# Recognition of a Kineococcus cupin domain by a nanobody

The target is an (S)-ureidoglycine aminohydrolase cupin domain-containing protein from Kineococcus, and the sequence shown may be just one domain of it.

Target sequence: MSWYAGNADLDGADDGGWFFGRFMAGRVPALTSDEVEVKWARLAPGSRDDRWSGPEPQTSLVVLVSGSQRLVFREGEAHLCRPGDYVVWFPGDEHTWQSSETEETTTITVRWPSAVE

Starting nanobody (VHH): QVQLQESGGGLVQAGGSLRLSCTASGRTDRIAAMGWFRQAPGKEREFVATVFWSGDDTDYADSVKGRFTISRDNAKNTVYLQMNSLKPEDTAVYYCAARESVIVLRPDSYDYWGQGTQVTVSS

Folding the sequences together gives this model.
């Protein structure tokens, strides 16, 4: 087929919410790309990662769909408060994050490139 | 482009309660978060509480946790600060603030500020 449709929760289940990207090679051709990877995340209330992420080779973009999320960078914070709020960060930008304490938070993450050497 | 009007300040005995209100007007569709700050005589303005405009996410200064509650009514473009168990140390001018930006470089990274309302807690 020249097109494909699915459900991101189901298709990302084995990869921590990642459902599109290089890692899909040999599994689902229509969801395979060297250029970008996409994650759909449902974060339980109170979800957080207080560990500073290591430096990564990709540029990342997170868009809030529902709930709320705070991302803490070395220089300041991004507070995603409304559907459509976003933050982009670049290789070497380390962060921690936390989601809403009271409701489920849903986000879409896009990062590139998906194939890293 | 956003105007903020506080109300509800006044004089109260220690241990008492007071509720502040702040109503936003203008381009309120752009507000990401609202909050309260306070400034006592001779001191720097300090953060009190904040609430996200669309979510339930809140934050409080340590000195008011458990005593103050921030809430919002988006239908009325209003944020409230319920202040319970008031102490003389809570005496200050309380300012409402609103932020459009997602970027927060400092605790007081807010774009719009009200005129302030006096809260005086007597012993």
């Amino acid at each position: 087929m020249s097109w494909y449709a699915g459900n991101a929760d189901l298709d990302g289940a084995d990869d921590g919410g990642w459902f599109f990207g290089r890692f899909m090679a040999g599994r689902v051709p229509a969801l395979t790309s060297d250029e970008v990877e996409v994650k759909w995340a449902r974060l339980a209330p109170g979800s957080r990662d207080d560990r500073w992420s290591g430096p990564e080779p990709q540029t990342s973009l997170v868009v809030l769909v529902s709930g709320s999320q705070r991302l803490v960078f070395r220089e300041g914070e991004a507070h995603l408060c409304r559907p459509g709020d976003y933050v982009v960060w670049f290789p070497g930008d380390e962060h921690t994050w936390q989601s809403s304490e009271t409701e489920e938070t849903t986000t879409i993450t896009v990062r590139w490139p998906s194939a890293v050497e | 482009q956003v105007q903020l009007q506080e109300s509800g300040g006044g004089l109260v005995q220690a241990g008492g309660s007071l509720r502040l209100s702040c109503t936003a007007s203008g381009r309120t569709d752009r507000i990401a978060a609202m909050g309260w700050f306070r400034q006592a005589p001779g001191k720097e303005r300090e953060f009190v509480a904040t609430v996200f405009w669309s979510g339930d996410d809140t934050d409080y200064a340590d000195s008011v946790k458990g005593r103050f509650t921030i809430s919002r009514d988006n239908a009325k473009n209003t944020v409230y600060l319920q202040m319970n168990s008031l102490k003389p140390e809570d005496t200050a001018v309380y300012y409402c603030a609103a932020r459009e930006s997602v970027i927060v470089l400092r605790p007081d990274s807010y774009d719009y500020w009200g005129q302030g309302t006096q809260v005086t807690v007597s012993s």

Residues are numbered sequentially along each chain, not by an antibody scheme. All structures and binding effects described here are computed rather than measured, and they may be mistaken.

## The site

The nanobody meets a surface of strands and loops. The target's strands present Arg70, Glu77, Ala78, His79 and Asp85, and its loops add Ser68, Cys81 and Arg82.

In the starting design, CDR1 uses Arg30 for a backbone hydrogen bond to target Arg82, while Ala32 rests against target Cys81 and Arg82. In CDR2, Phe52 lies against target Ser68, Arg70, His79 and Cys81. Its neighbors Asp57 and Asp59 form salt bridges with target Arg70, and Asp57 also hydrogen-bonds to target Ser68.

In CDR3, Glu100 makes a backbone hydrogen bond to target Arg82. Binder Val102 and Val104 pair main chain to main chain with target His79 and Glu77, respectively. Both valines touch His79, and Val102 also reaches target Ala78 and Asp85.

Each mutant is built on the running best, initially the starting design, and is compared with it.

## Asp57Ser

Asp57Ser is expected to weaken binding greatly. In CDR2, the aspartate pairs with target Arg70 and hydrogen-bonds to target Ser68. Serine can still form hydrogen bonds, but it is shorter and uncharged, and the mutant has no reliable docking geometry. Loss of the salt bridge is a plausible cause. The starting design remains the running best.

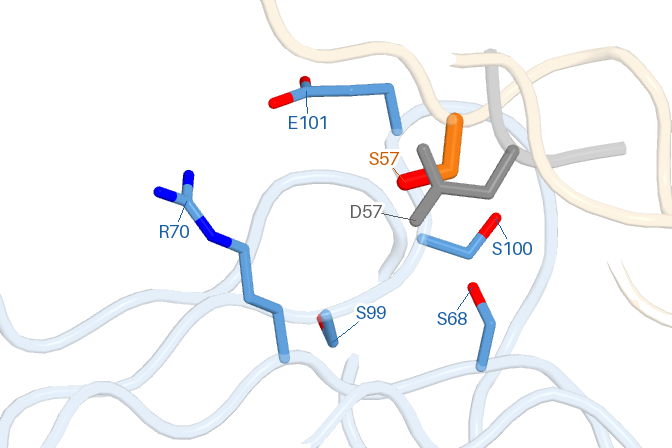
Asp57Ser near target Ser68, Arg70 and Ser100, with the old side chain in gray, the new one in orange and target residues in blue. In every panel, a dashed line is a polar contact in that particular model; a bond that most other predictions lack is treated as absent in the text.

## Trp53Arg

According to the structural model, Trp53Arg increases binding to the target. The CDR2 tryptophan has no stable contact with the target, whereas arginine lies against target Cys81 and Arg82. This brings two positive charges close together, but arginines can pack through their aliphatic stems and flat guanidinium groups, which may offset the repulsion.

Contacts also shift elsewhere. Binder Asp29 gains a backbone hydrogen bond to target Arg82, Ser54 settles against target Cys81, and Asp56 gains a hydrogen bond to target Ser100. Binder Arg30 and Ala32 give up their hydrogen bond and packing, respectively, with target Arg82, and Asp57 loses its bond to target Ser68. The benefit may come as much from this rearrangement as from the arginine itself. The mutant becomes the running best.

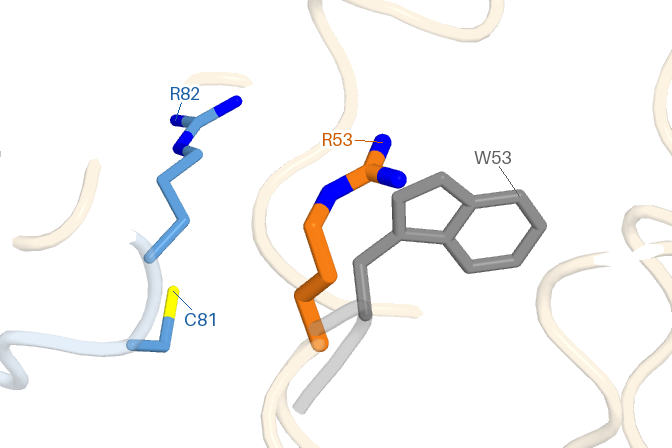
Trp53Arg beside target Cys81 and Arg82.

## Asp57Gln

The binder is changed by Asp57Gln, and the predicted result is severe impairment of binding. In the running best, Asp57 bridges to target Arg70 and both touches and hydrogen-bonds to target His79. Glutamine offers a longer, neutral amide, and no convincing complex emerges. As with serine, polarity alone seems a poor substitute for charge. Asp57 is kept.

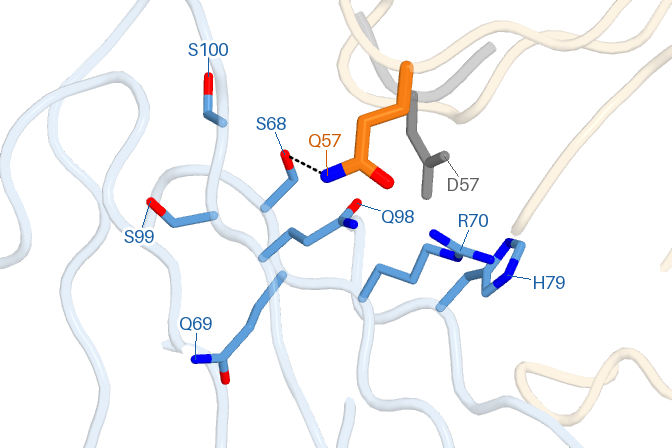
Asp57Gln with target Ser68, Arg70 and His79 among the surrounding residues.

## Arg30Phe

Arg30Phe is expected to weaken binding sharply. This CDR1 arginine now only grazes target Arg82, yet with phenylalanine the nanobody cannot be placed with confidence. So slight a contact does not explain the result, although trading a flexible, charged side chain for an aromatic ring might disturb the loop. Arg30 stays.

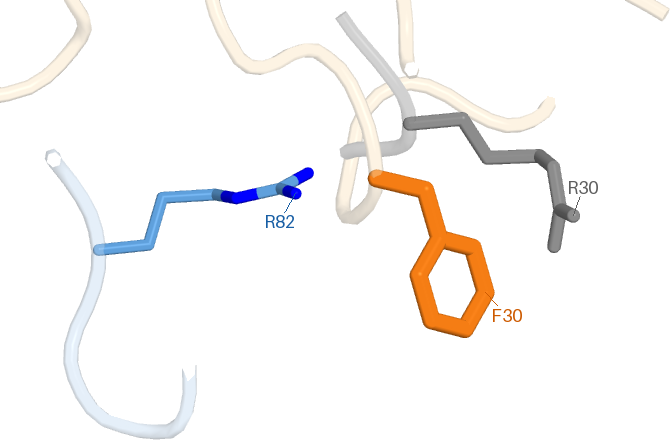
Arg30Phe near target Arg82.

## Asp57Ile

According to the structural model, Asp57Ile greatly decreases binding to the target. Isoleucine is branched and nonpolar, so it can replace neither the salt bridge to target Arg70 nor the hydrogen bond to target His79. The mutant has no well-defined bound position, which suggests that hydrophobic bulk does not compensate at this polar spot. The running best is unchanged.

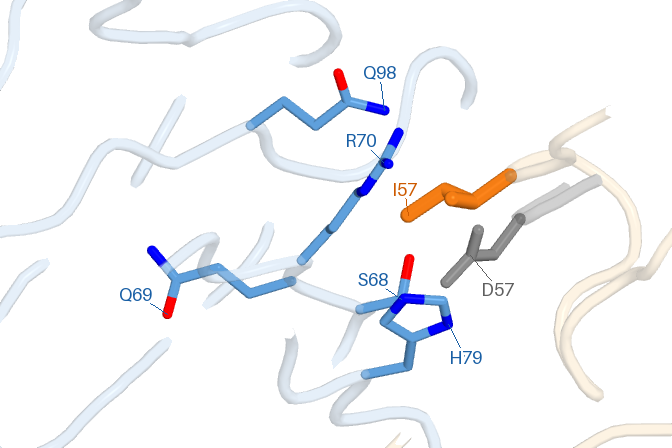
Asp57Ile beside target Ser68, Arg70 and His79.

## Ile31Gly

With Ile31Gly, a large loss of binding is predicted. The CDR1 isoleucine has only marginal contact with target Arg82, and the glycine mutant yields no trustworthy complex. The contacts leave this unexplained. Glycine removes the side chain and frees the backbone, so the loop may simply hold its shape less well. Ile31 is retained.

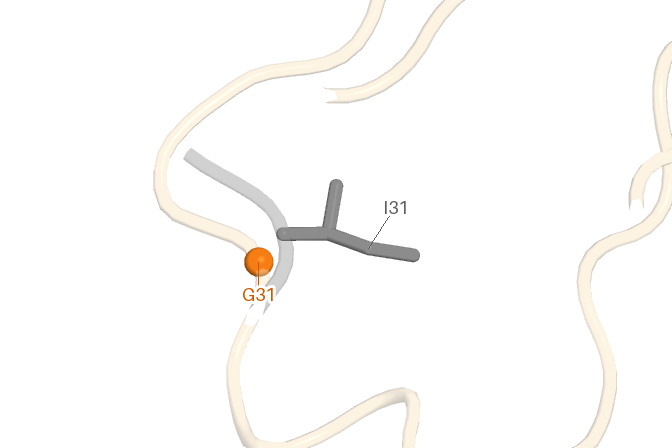
Ile31Gly, with no target residue close enough to be drawn.

## Asp57Arg

Asp57Arg is expected to weaken binding severely. It replaces the carboxylate facing target Arg70 and His79 with a long, positive side chain, and the docking becomes uncertain. Repulsion from Arg70 may contribute, but neutral replacements also fare badly, so the missing negative charge is the simpler explanation. The mutation is dropped.

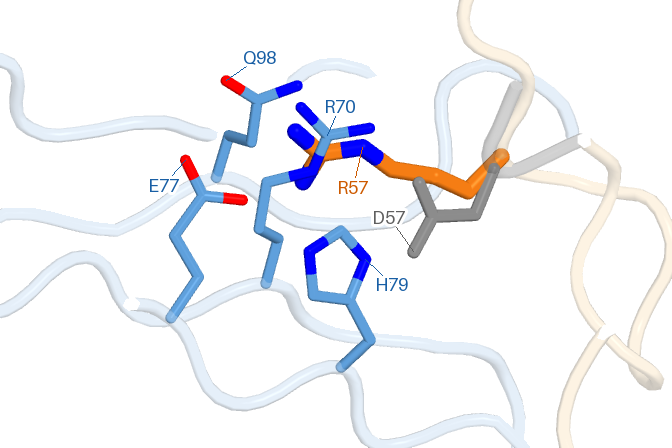
Asp57Arg laid onto the earlier design's pose, near target Arg70, Glu77 and His79.

## Asp57Asn

According to the structural model, Asp57Asn markedly decreases binding to the target. Asparagine nearly matches aspartate in size and shape and could in principle still hydrogen-bond to target His79, but it cannot form a salt bridge with target Arg70. Even this conservative change leaves no dependable binding mode, the clearest sign that charge matters here. Asp57 stays.

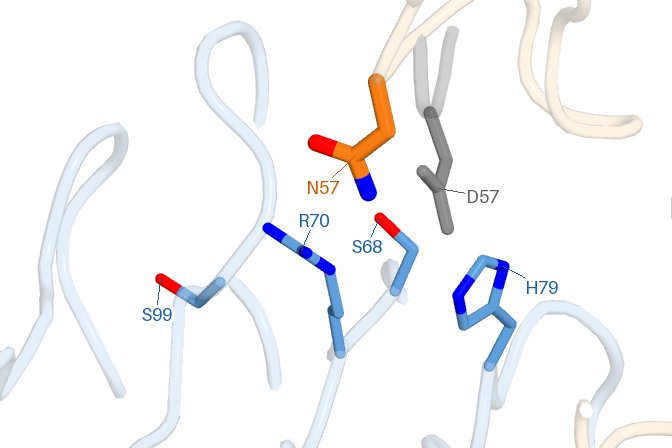
Asp57Asn beside target Ser68, Arg70 and His79.

## Val104Asn

The binder is changed by Val104Asn in CDR3, and what follows is a large predicted impairment of binding. The valine pairs its backbone with that of target Glu77 and rests against target His79. Asparagine has the same backbone groups, yet the mutant finds no clear placement. Valine's branched side chain favors an extended, strand-like conformation, so it may support the pairing in a way asparagine does not. Val104 is kept.

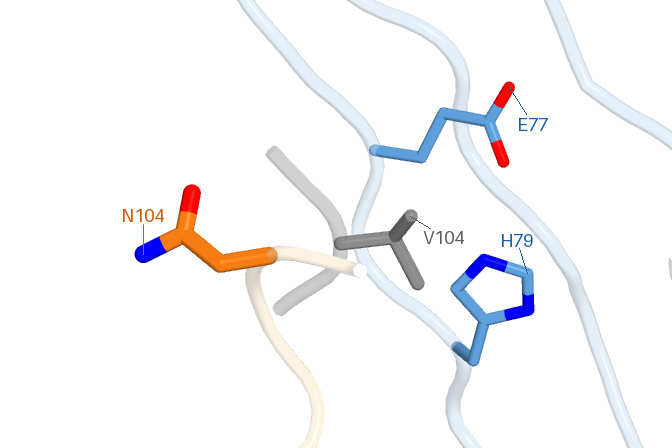
Val104Asn next to target Glu77 and His79.

## Thr58Glu

Thr58Glu is expected to weaken binding greatly. The CDR2 threonine merely brushes target Arg70, and with glutamate the complex is no longer reliably defined. The old contact offers little explanation. A third consecutive acid, between binder Asp57 and Asp59 and just after Asp56 is counted out, is one way to view the change: charge is added to an already acidic segment, which might unsettle it. The running best stands.

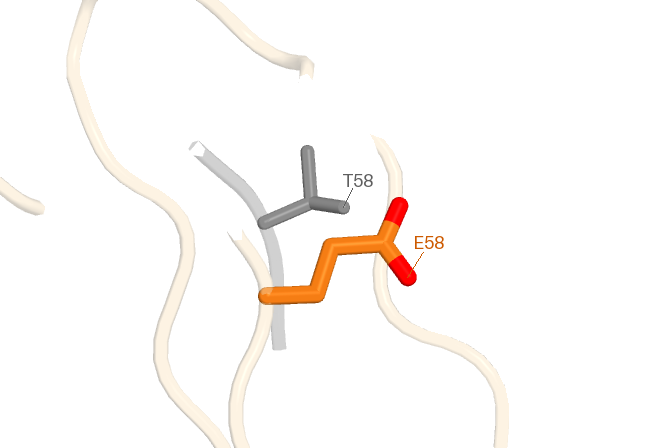
Thr58Glu, with no target residue near enough to be shown.

## Asp56Ser

According to the structural model, Asp56Ser sharply decreases binding to the target. This CDR2 aspartate nestles against a target loop, hydrogen-bonding to Ser100 and Thr102 and to the backbone of Glu101 and Thr102. A carboxylate can accept several hydrogen bonds at once, which serine's shorter hydroxyl side chain probably cannot match. The mutant lacks a credible bound arrangement, and Asp56 remains.

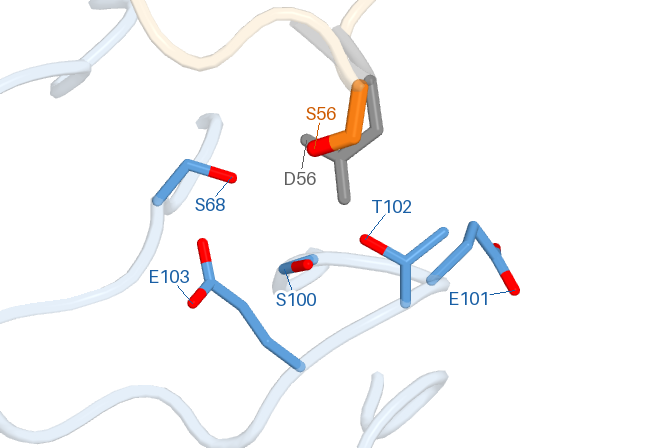
Asp56Ser laid onto the earlier design's pose, near target Ser100, Glu101 and Thr102.

## Asp59Tyr

For Asp59Tyr, the computed result is severe impairment of binding. Asp59 is the other CDR2 carboxylate paired with target Arg70. Tyrosine can in principle stack against an arginine, but here no secure docking is found. Either the lost charge or the added bulk could be responsible. The mutation is not carried forward.

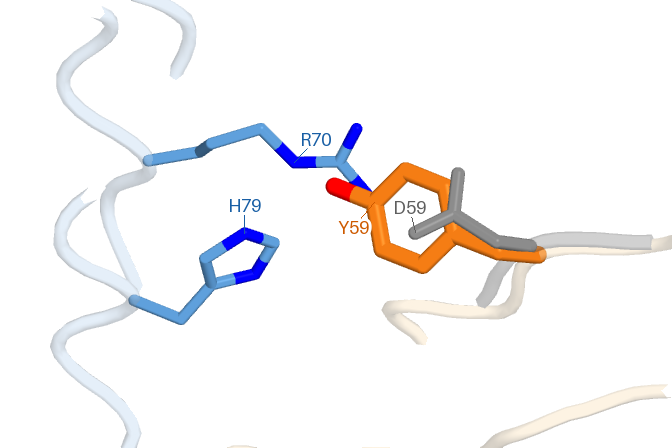
Asp59Tyr laid onto the earlier design's pose, near target Arg70 and His79.

## Phe52Trp

Phe52Trp is expected to improve binding. The CDR2 phenylalanine lies against target His79 and Cys81. Tryptophan preserves both contacts and adds a hydrogen bond to His79, which its indole NH makes possible. Binder Asp57 and Val104 cease to pack against that histidine, although their polar contacts persist. An aromatic ring that also donates a hydrogen bond appears to suit this partly polar patch. The mutant, carrying Phe52Trp/Trp53Arg, becomes the running best.

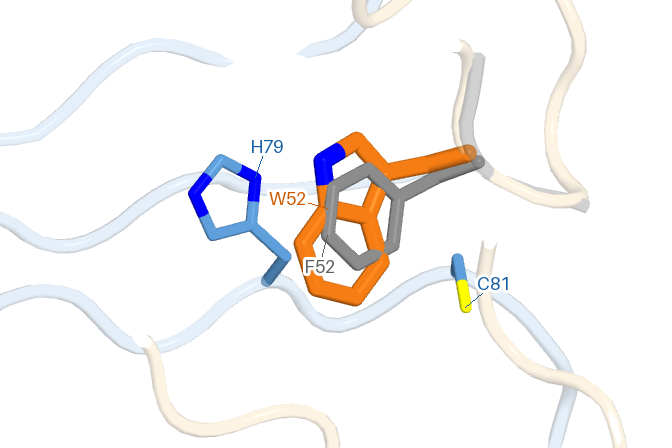
Phe52Trp beside target His79 and Cys81.

## Asp56Tyr

According to the structural model, Asp56Tyr greatly decreases binding to the target. In the new running best, Asp56 still hydrogen-bonds to target Ser100 and Thr102 and touches Ser100. Tyrosine carries its hydroxyl at the far end of a large ring, and the mutant's position on the target is unresolved. Like serine, it probably cannot reproduce the carboxylate's bonds. Asp56 is kept.

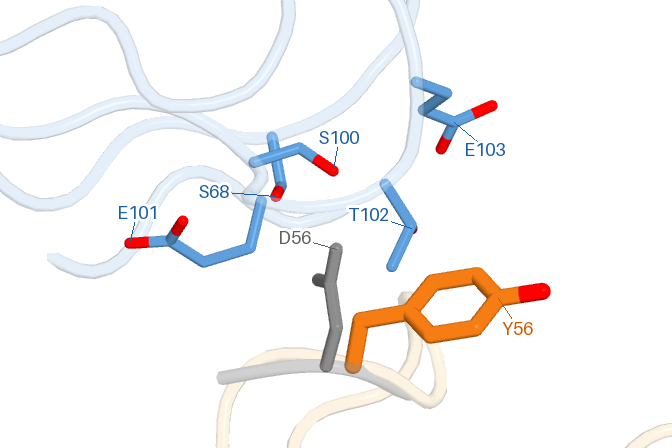
Asp56Tyr near target Ser100, Glu101 and Thr102.

## Asp56Met

The binder is changed by Asp56Met, and a large impairment of binding is predicted. Methionine is flexible but offers little hydrogen bonding to target Ser100 and Thr102, and again no convincing complex results. Small polar, aromatic and nonpolar replacements all fare alike, which points to a need for the carboxylate. The running best is unchanged.

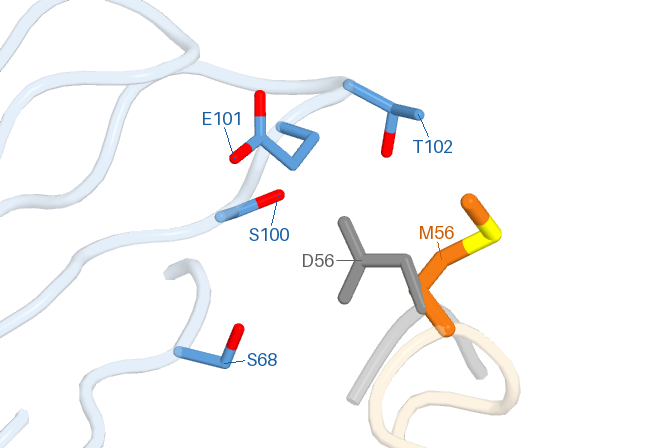
Asp56Met near target Ser100, Glu101 and Thr102.

## Asp29Glu

Asp29Glu is expected to leave binding about as it is. Both residues make the same backbone hydrogen bond from CDR1 to target Arg82. The charge is preserved and the contact runs through the backbone, so an extra methylene group plausibly matters little. With no clear gain, Asp29 stays.

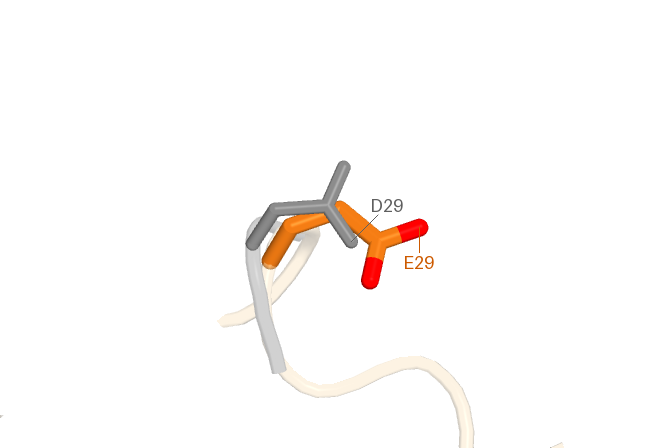
Asp29Glu, with no target residue within drawing range.

## The final design

The best design overall carries Phe52Trp/Trp53Arg. It is predicted to bind far better than the starting nanobody, although its modelled interface is only moderately confident.

Final sequence: QVQLQESGGGLVQAGGSLRLSCTASGRTDRIAAMGWFRQAPGKEREFVATVWRSGDDTDYADSVKGRFTISRDNAKNTVYLQMNSLKPEDTAVYYCAARESVIVLRPDSYDYWGQGTQVTVSS

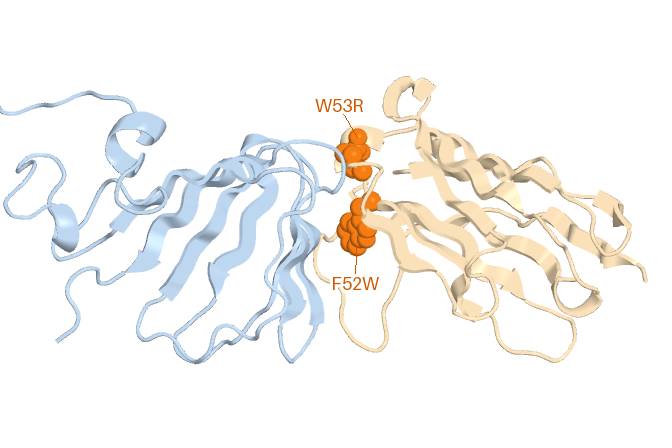
The whole final complex, with the target in pale blue, the binder in pale orange and the side chains changed by Phe52Trp/Trp53Arg as orange spheres.

## What this target wants from a binder

The predictions favor an interface carried mainly by CDR2. They favor aspartates at binder positions 57 and 59, facing target Arg70, and at position 56, where the carboxylate accepts hydrogen bonds from target Ser100 and Thr102. Position 52 does best with tryptophan, which packs against target His79 and Cys81 and hydrogen-bonds to the histidine. At position 53, arginine is preferred to tryptophan despite the nearby charge of target Arg82.

In CDR3, Val102 and Val104 supply backbone pairing with target His79 and Glu77, though only position 104 is probed by mutation. In CDR1, position 29 accepts either aspartate or glutamate.

The predictions argue against removing any of the three CDR2 carboxylates, even by the mild change to asparagine at position 57, and against asparagine at position 104. They also disfavor phenylalanine at 30, glycine at 31 and glutamate at 58, a reminder that residues with little direct contact may still be costly to change.